The target is a molybdenum-binding protein from Campylobacterales, possibly a single domain of it.

Target sequence: MANQAEIIKQYLNENGKINCLDGFKLARKLNIDPGEIAELTKKYGIKIDNCELGVFGDNDFGERRDDIYEKLSLKADNEKKLECSVAWEVAQEFSLKKVGSTTKKSDIEVIYCQLGCFRRRIHHGSKS

Starting nanobody, numbered sequentially along the chain: QVQLQESGGGLVQPGGSLRLSCSASGSTSSIYKMGWYRQALGKQRELVANINSGGRTYYIDSVKGRFTISRDNAKNMVYLQMNSLKPEDTAVYFCNAADEYSYLFDDEDRYWGQGTQVTVSS

In silico complex, binder last:
Amino acid sequence: MANQAEIIKQYLNENGKINCLDGFKLARKLNIDPGEIAELTKKYGIKIDNCELGVFGDNDFGERRDDIYEKLSLKADNEKKLECSVAWEVAQEFSLKKVGSTTKKSDIEVIYCQLGCFRRRIHHGSKS
Amino acid sequence: QVQLQESGGGLVQPGGSLRLSCSASGSTSSIYKMGWYRQALGKQRELVANINSGGRTYYIDSVKGRFTISRDNAKNMVYLQMNSLKPEDTAVYFCNAADEYSYLFDDEDRYWGQGTQVTVSS
Repeated sequence: MANQAEIIKQYLNENGKINCLDGFKLARKLNIDPGEIAELTKKYGIKIDNCELGVFGDNDFGERRDDIYEKLSLKADNEKKLECSVAWEVAQEFSLKKVGSTTKKSDIEVIYCQLGCFRRRIHHGSKS
Repeated sequence: QVQLQESGGGLVQPGGSLRLSCSASGSTSSIYKMGWYRQALGKQRELVANINSGGRTYYIDSVKGRFTISRDNAKNMVYLQMNSLKPEDTAVYFCNAADEYSYLFDDEDRYWGQGTQVTVSS
């Protein structure tokens, strides 16, 4: 079989990074959890780019929709933090682009990237 | 390359029930998610429910607890059991099939049935 590095290279964009959606496709190809993707690709010096919700990267986004904001707010925590996976759930009703457009132009912070690119929301690791 | 055919629509009184069926034929191996959308007169088509190949379901809030989506992967069938029907459920119901991610985008990699009318008359 092709080695892991050769498989990963098939998913590179023109800038030598892996677009967010392609990270999920890569996880399926490698038969690993999507949450392991960012750590794996970092091992090869490859970064994830172009978050489908627009947290990072250069994807183009549109206008906020108040009806989408209402639904996202009901699912966010009391600090307006919303897990990436929950935002993708709502995107089934609308689309990733419309959900991302709304989060980017609101007080909602997307957390816990499903690919592991940015902070998980878990119970604390703080000392007390 | 995927053909979808709905059945089971009709006229029903408020509080009644209907069961919609959808069969998929053709190149069905790429189908990951199947679902039901509806379009009321003068409105945009909206998701009602979907189900992935592993059986995980999603429902919009207005139908939760009243509608149940189910799937028979061996027969390439998806069903929508609609209970406690209300006049606002009146719409053309469309079966939909999509690959793993296309259902999250407003793009062309989806397959649609012709639709079946559901009318809930008070």

All structures and outcomes here come from computation, and none has been checked by experiment.

What does N50M do in the nanobody's CDR2?

Prediction: It is expected to hurt badly. N50 hydrogen-bonds to the target's Q92, and with methionine the binder can no longer be placed reliably. The likely reason is that a greasy side chain cannot replace an amide as a partner for glutamine.

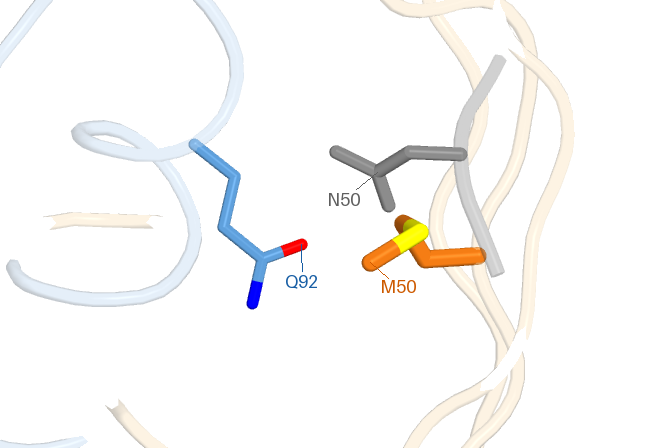
N50M beside Q92, with the old side chain in gray, the new one in orange and target residues in blue. Each close-up shows one of several predicted models, with close polar atoms joined by dashes; the text follows the consensus of the predictions, so the two can differ.

How does D106N, in CDR3, compare with the starting baseline?

Prediction: A large setback is expected. D106 forms a salt bridge with the target's K98. Asparagine is similar in shape but neutral, and the binding mode becomes uncertain, suggesting that the charge matters in this design.

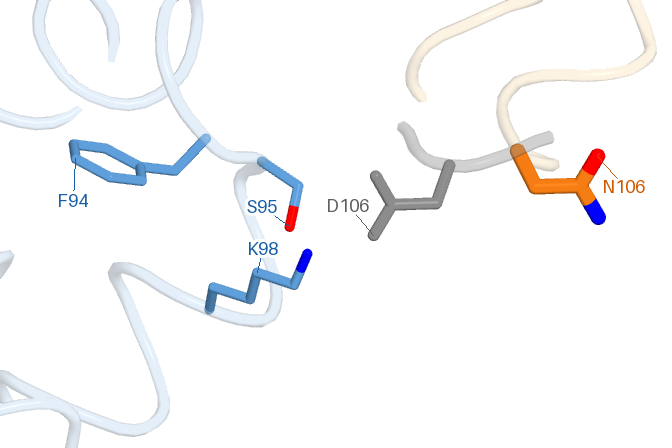
D106N laid onto the earlier pose, with target residues F94, S95 and K98.

What about L104V, also in CDR3?

Prediction: This should hurt considerably. L104 rests against the target's W88, A91, Q92 and L96, and its backbone hydrogen-bonds to that of L96. Valine yields no dependable complex, perhaps because its shorter side chain fills the patch poorly with the loop in this arrangement.

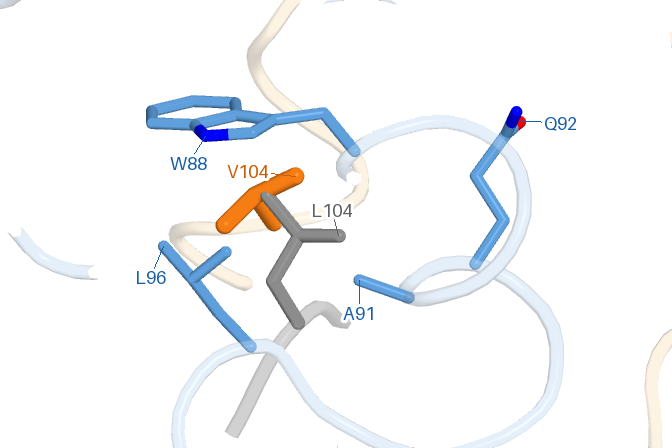
L104V with target residues W88, A91, Q92 and L96.

How does the design respond to Y58K in CDR2?

Prediction: It is expected to suffer greatly. Y58 lies against the target's E89 and Q92 and hydrogen-bonds to E93. Lysine might seem a natural partner for those glutamates, but it leaves the docking unresolved. Charge apparently cannot substitute for the ring's broad surface.

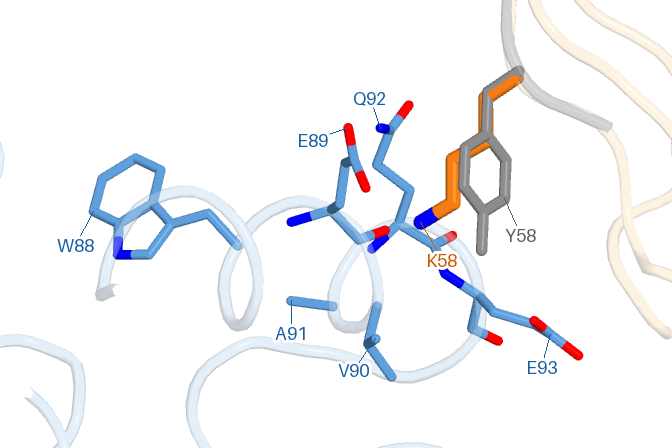
Y58K laid onto the earlier pose, with target residues W88 through E93.

What happens with A98G, near the start of CDR3?

Prediction: The mutation is expected to help, and it joins the baseline. Neither alanine nor glycine touches the target consistently, so direct contacts do not explain the gain. Glycine allows more backbone angles and may let the loop settle more comfortably.

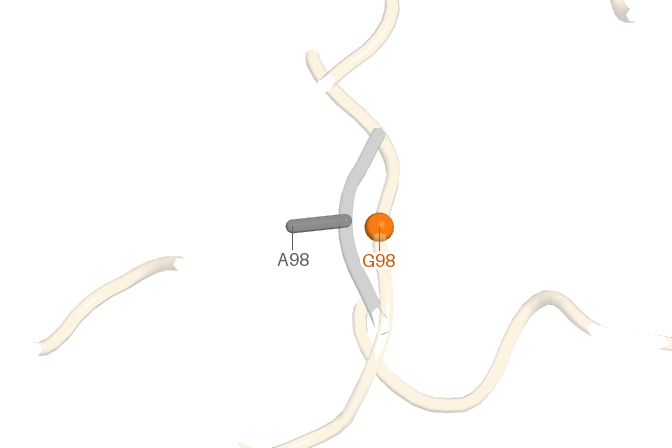
A98G, with no target residue close enough to be drawn.

Does Y32N in CDR1 make a difference?

Prediction: Little change is expected, and the baseline keeps Y32. Both side chains only graze the target's R28, so the ring seems to contribute little. A hydrogen bond from the binder's D106 to the target's S95 disappears without evident cost.

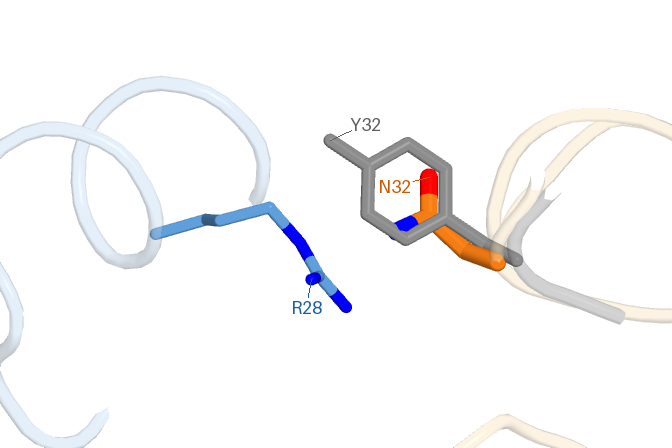
Y32N with target residue R28.

What is the effect of E100L in CDR3?

Prediction: It is expected to hurt severely. E100 formed a salt bridge with the target's R28 in the starting design but only brushes it in this baseline. Even so, leucine leaves no reliable binding mode. So faint a contact hardly explains this, though a negative charge near R28 may still be useful.

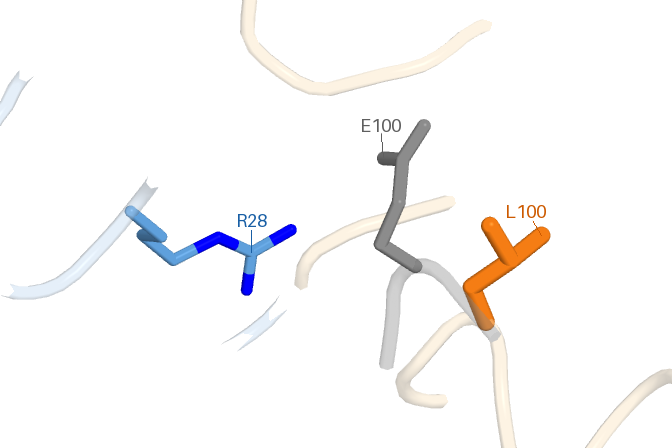
E100L laid onto the earlier pose, with target residue R28.

How does Y58K fare with G98 in place?

Prediction: Again, a heavy loss is expected. Here Y58 lies along the target's E89, Q92 and E93, hydrogen-bonding to E93 and the backbone of E89. With lysine the complex is once more poorly defined, consistent with a need for the ring.

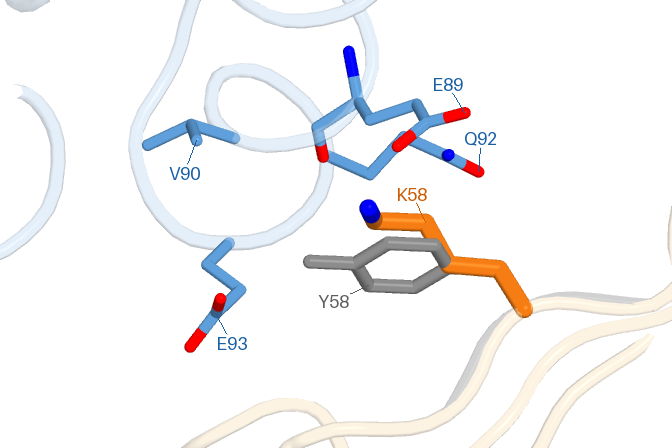
Y58K laid onto the earlier pose, with target residues E89, V90, Q92 and E93.

And L104V on this same baseline?

Prediction: This time it is expected to help, and the baseline now carries A98G and L104V. The binder shifts on the target. V104 keeps leucine's contacts with W88 and L96 and adds L21, giving up A91, Q92 and the backbone hydrogen bond. The binder's Y58 reaches V90, D99 forms a salt bridge with R28, and Y101 moves from L21 and K25 to P34. The binder's K64 also loses a close approach to the target's like-charged K75.

Only A98G separates this design from the earlier valine variant, so glycine may permit an arrangement that suits the smaller side chain.

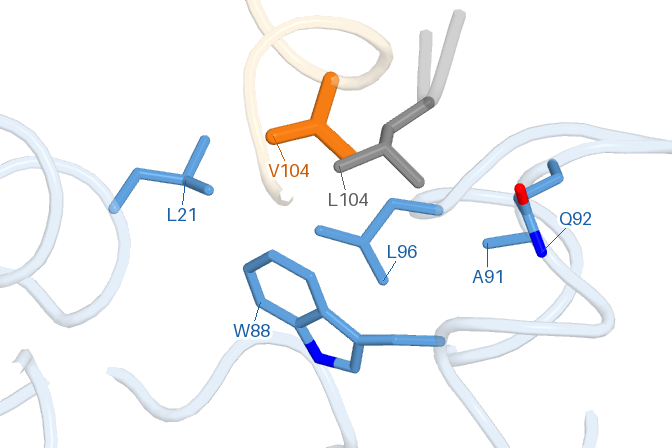
L104V with target residues L21, W88, A91, Q92 and L96.

What comes of D99W in CDR3?

Prediction: It is expected to help greatly, and W99 enters the baseline. Aspartate's salt bridge with the target's R28 gives way to tryptophan lying against both R28 and F24. A broad aromatic ring suits arginine's flat, charged end as well as a hydrophobic neighbour, which probably outweighs the lost bridge. The binder's Y101 also gains a hydrogen bond to Q114, while F105 leaves R28.

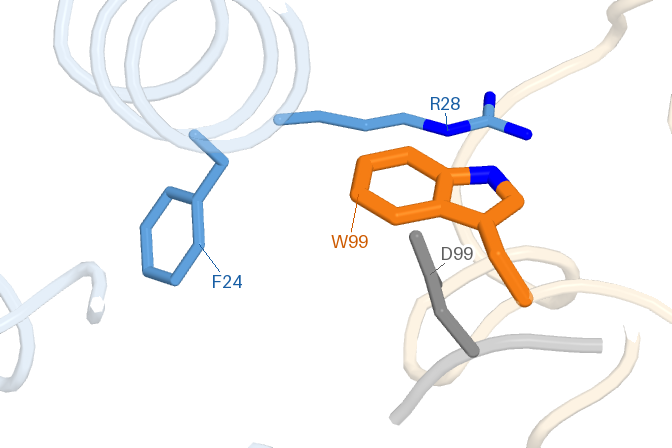
D99W with target residues F24 and R28.

Where does Y58W take the design?

Prediction: It is expected to hurt. Tryptophan still touches the target's Q92 and E93 and hydrogen-bonds to the backbone of E89, but loses tyrosine's contact with V90 and hydrogen bond to E93. The binder's K33 also loses its bond to Q92, and Y103 leaves A91. Tyrosine's particular size and hydroxyl seem to fit better.

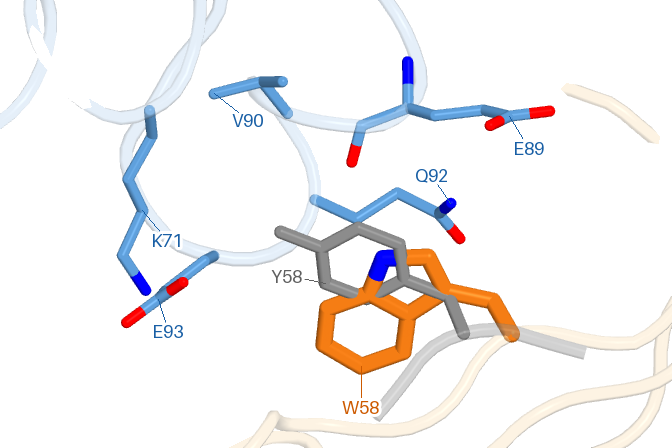
Y58W with target residues K71, E89, V90, Q92 and E93.

How does W99Y compare with the baseline?

Prediction: The expected cost is large. Tyrosine touches and hydrogen-bonds to the target's R28 but, like the original aspartate, misses F24. The binder's Y58 also slips off V90 and Q92, and Y101 loses its bond to Q114. Spanning both F24 and R28 appears to be tryptophan's advantage.

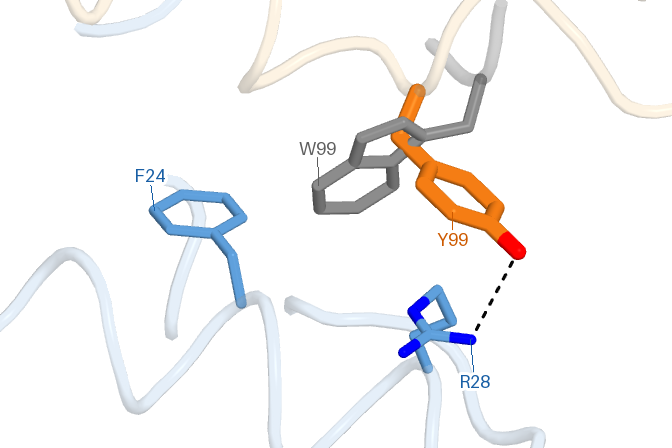
W99Y with target residues F24 and R28.

What does Y103R do in the middle of CDR3?

Prediction: It should hurt substantially. Y103 sits against the target's A91 and Q92 and hydrogen-bonds to the backbone of W88. Arginine instead touches L21 and L96 and forms a salt bridge with E52, while the binder's Y101 loses its bond to Q114. The new bridge seems a poor trade for tyrosine's hold on the helix.

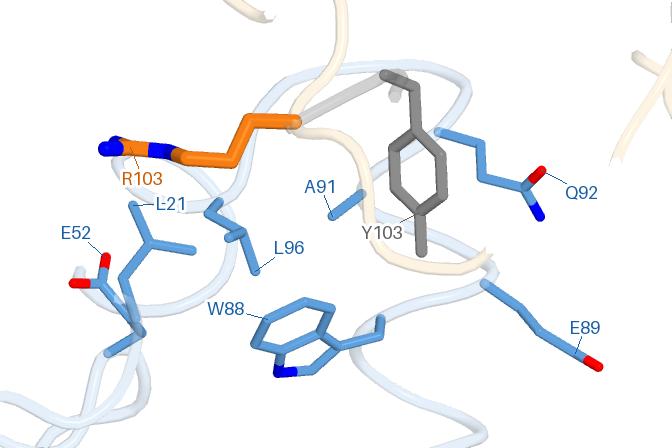
Y103R with target residues including L21, E52, W88, A91, Q92 and L96.

What about Y101T, two residues earlier in the loop?

Prediction: A steep decline is expected. Y101 touches the target's F24, P34 and W88 and hydrogen-bonds to Q114. Threonine keeps F24 and W88, adds L21 and bonds to R28, but appears too short to reach P34 and Q114. The binder's V104 gains contacts, yet Y58 leaves V90 and Q92, and Y103 loses its bond to W88.

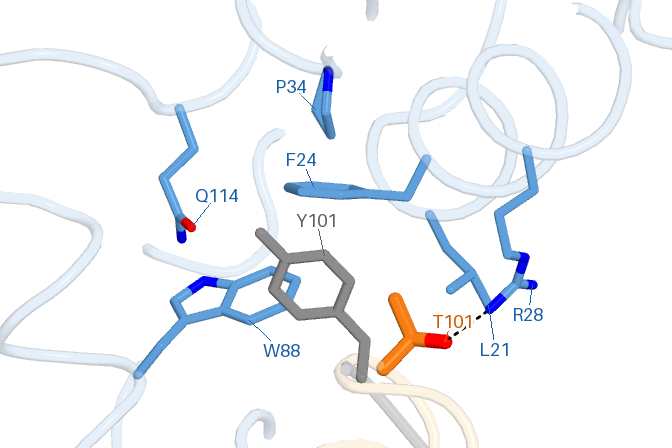
Y101T with target residues L21, F24, R28, P34, W88 and Q114.

How does F105W play out in CDR3?

Prediction: This mutation is expected to hurt. Both rings touch the target's L21, F24 and K25, so the extra bulk finds no new partner. It may instead displace its neighbours: the binder's Y101 and Y103 lose their hydrogen bonds to Q114 and W88, and Y58 leaves Q92, although V104 picks up A91.

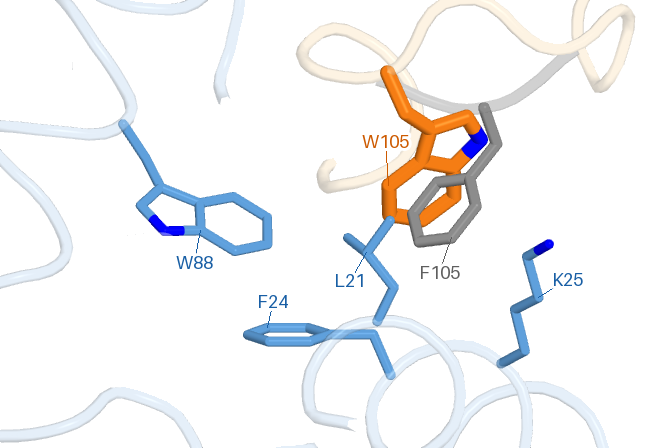
F105W with target residues L21, F24, K25 and W88.

What does Y58K do with G98, W99 and V104 all present?

Prediction: It is expected to hurt a great deal. Where tyrosine covers the target's E89, V90, Q92 and E93, lysine only skims E89. The binder's K33 and L47 lose Q92 and I60 loses E93, though R56 gains a hydrogen bond to S85. Y58 seems to hold its neighbours against the helix.

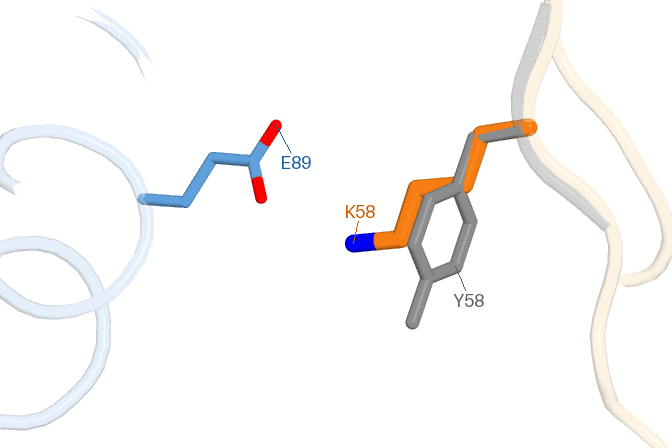
Y58K with target residue E89, the old binder laid onto the new pose.

The best design overall carries A98G, D99W and L104V, and it is predicted to be far better than the start.

Final sequence: QVQLQESGGGLVQPGGSLRLSCSASGSTSSIYKMGWYRQALGKQRELVANINSGGRTYYIDSVKGRFTISRDNAKNMVYLQMNSLKPEDTAVYFCNAGWEYSYVFDDEDRYWGQGTQVTVSS

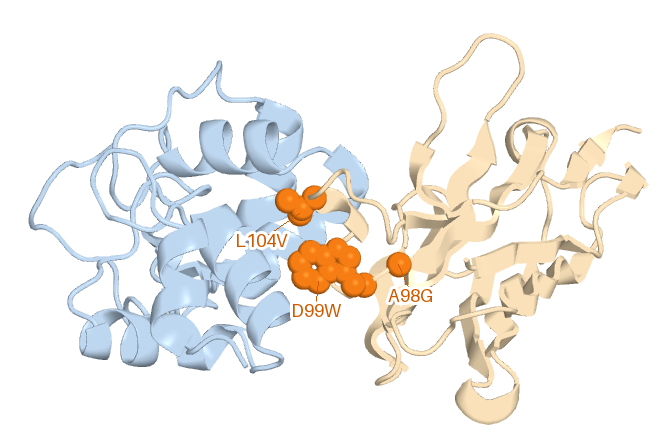
The final complex, with the target pale blue, the binder pale orange and the changed side chains as orange spheres.

The predictions favor a binder that covers two neighbouring surfaces of this target. Along the helix from W88 to E93, they favor tyrosines at binder positions 58 and 103, which combine ring contact with hydrogen bonding. The binder's K33 and N50 supply polar partners for Q92, supported by framework residues L47 and I60.

On the surface around the target's L21, F24, K25 and R28, they favor well-fitted aromatics: tryptophan at 99 to span F24 and R28, tyrosine at 101 to reach P34 and Q114, and phenylalanine at 105. Valine at 104 suits the target's W88 and L96, but was favored only with glycine at 98. Salt bridges complete the modelled interface, joining the binder's R56 to E89, D61 to K71, and D107 and D109 to R28.

The predictions argue against trading the interface tyrosines for charged or small residues, enlarging the rings at 58 or 105, or putting methionine at 50. Removing the acids at 100 and 106 was also costly in earlier baselines, though neither contacts the target steadily in the final model.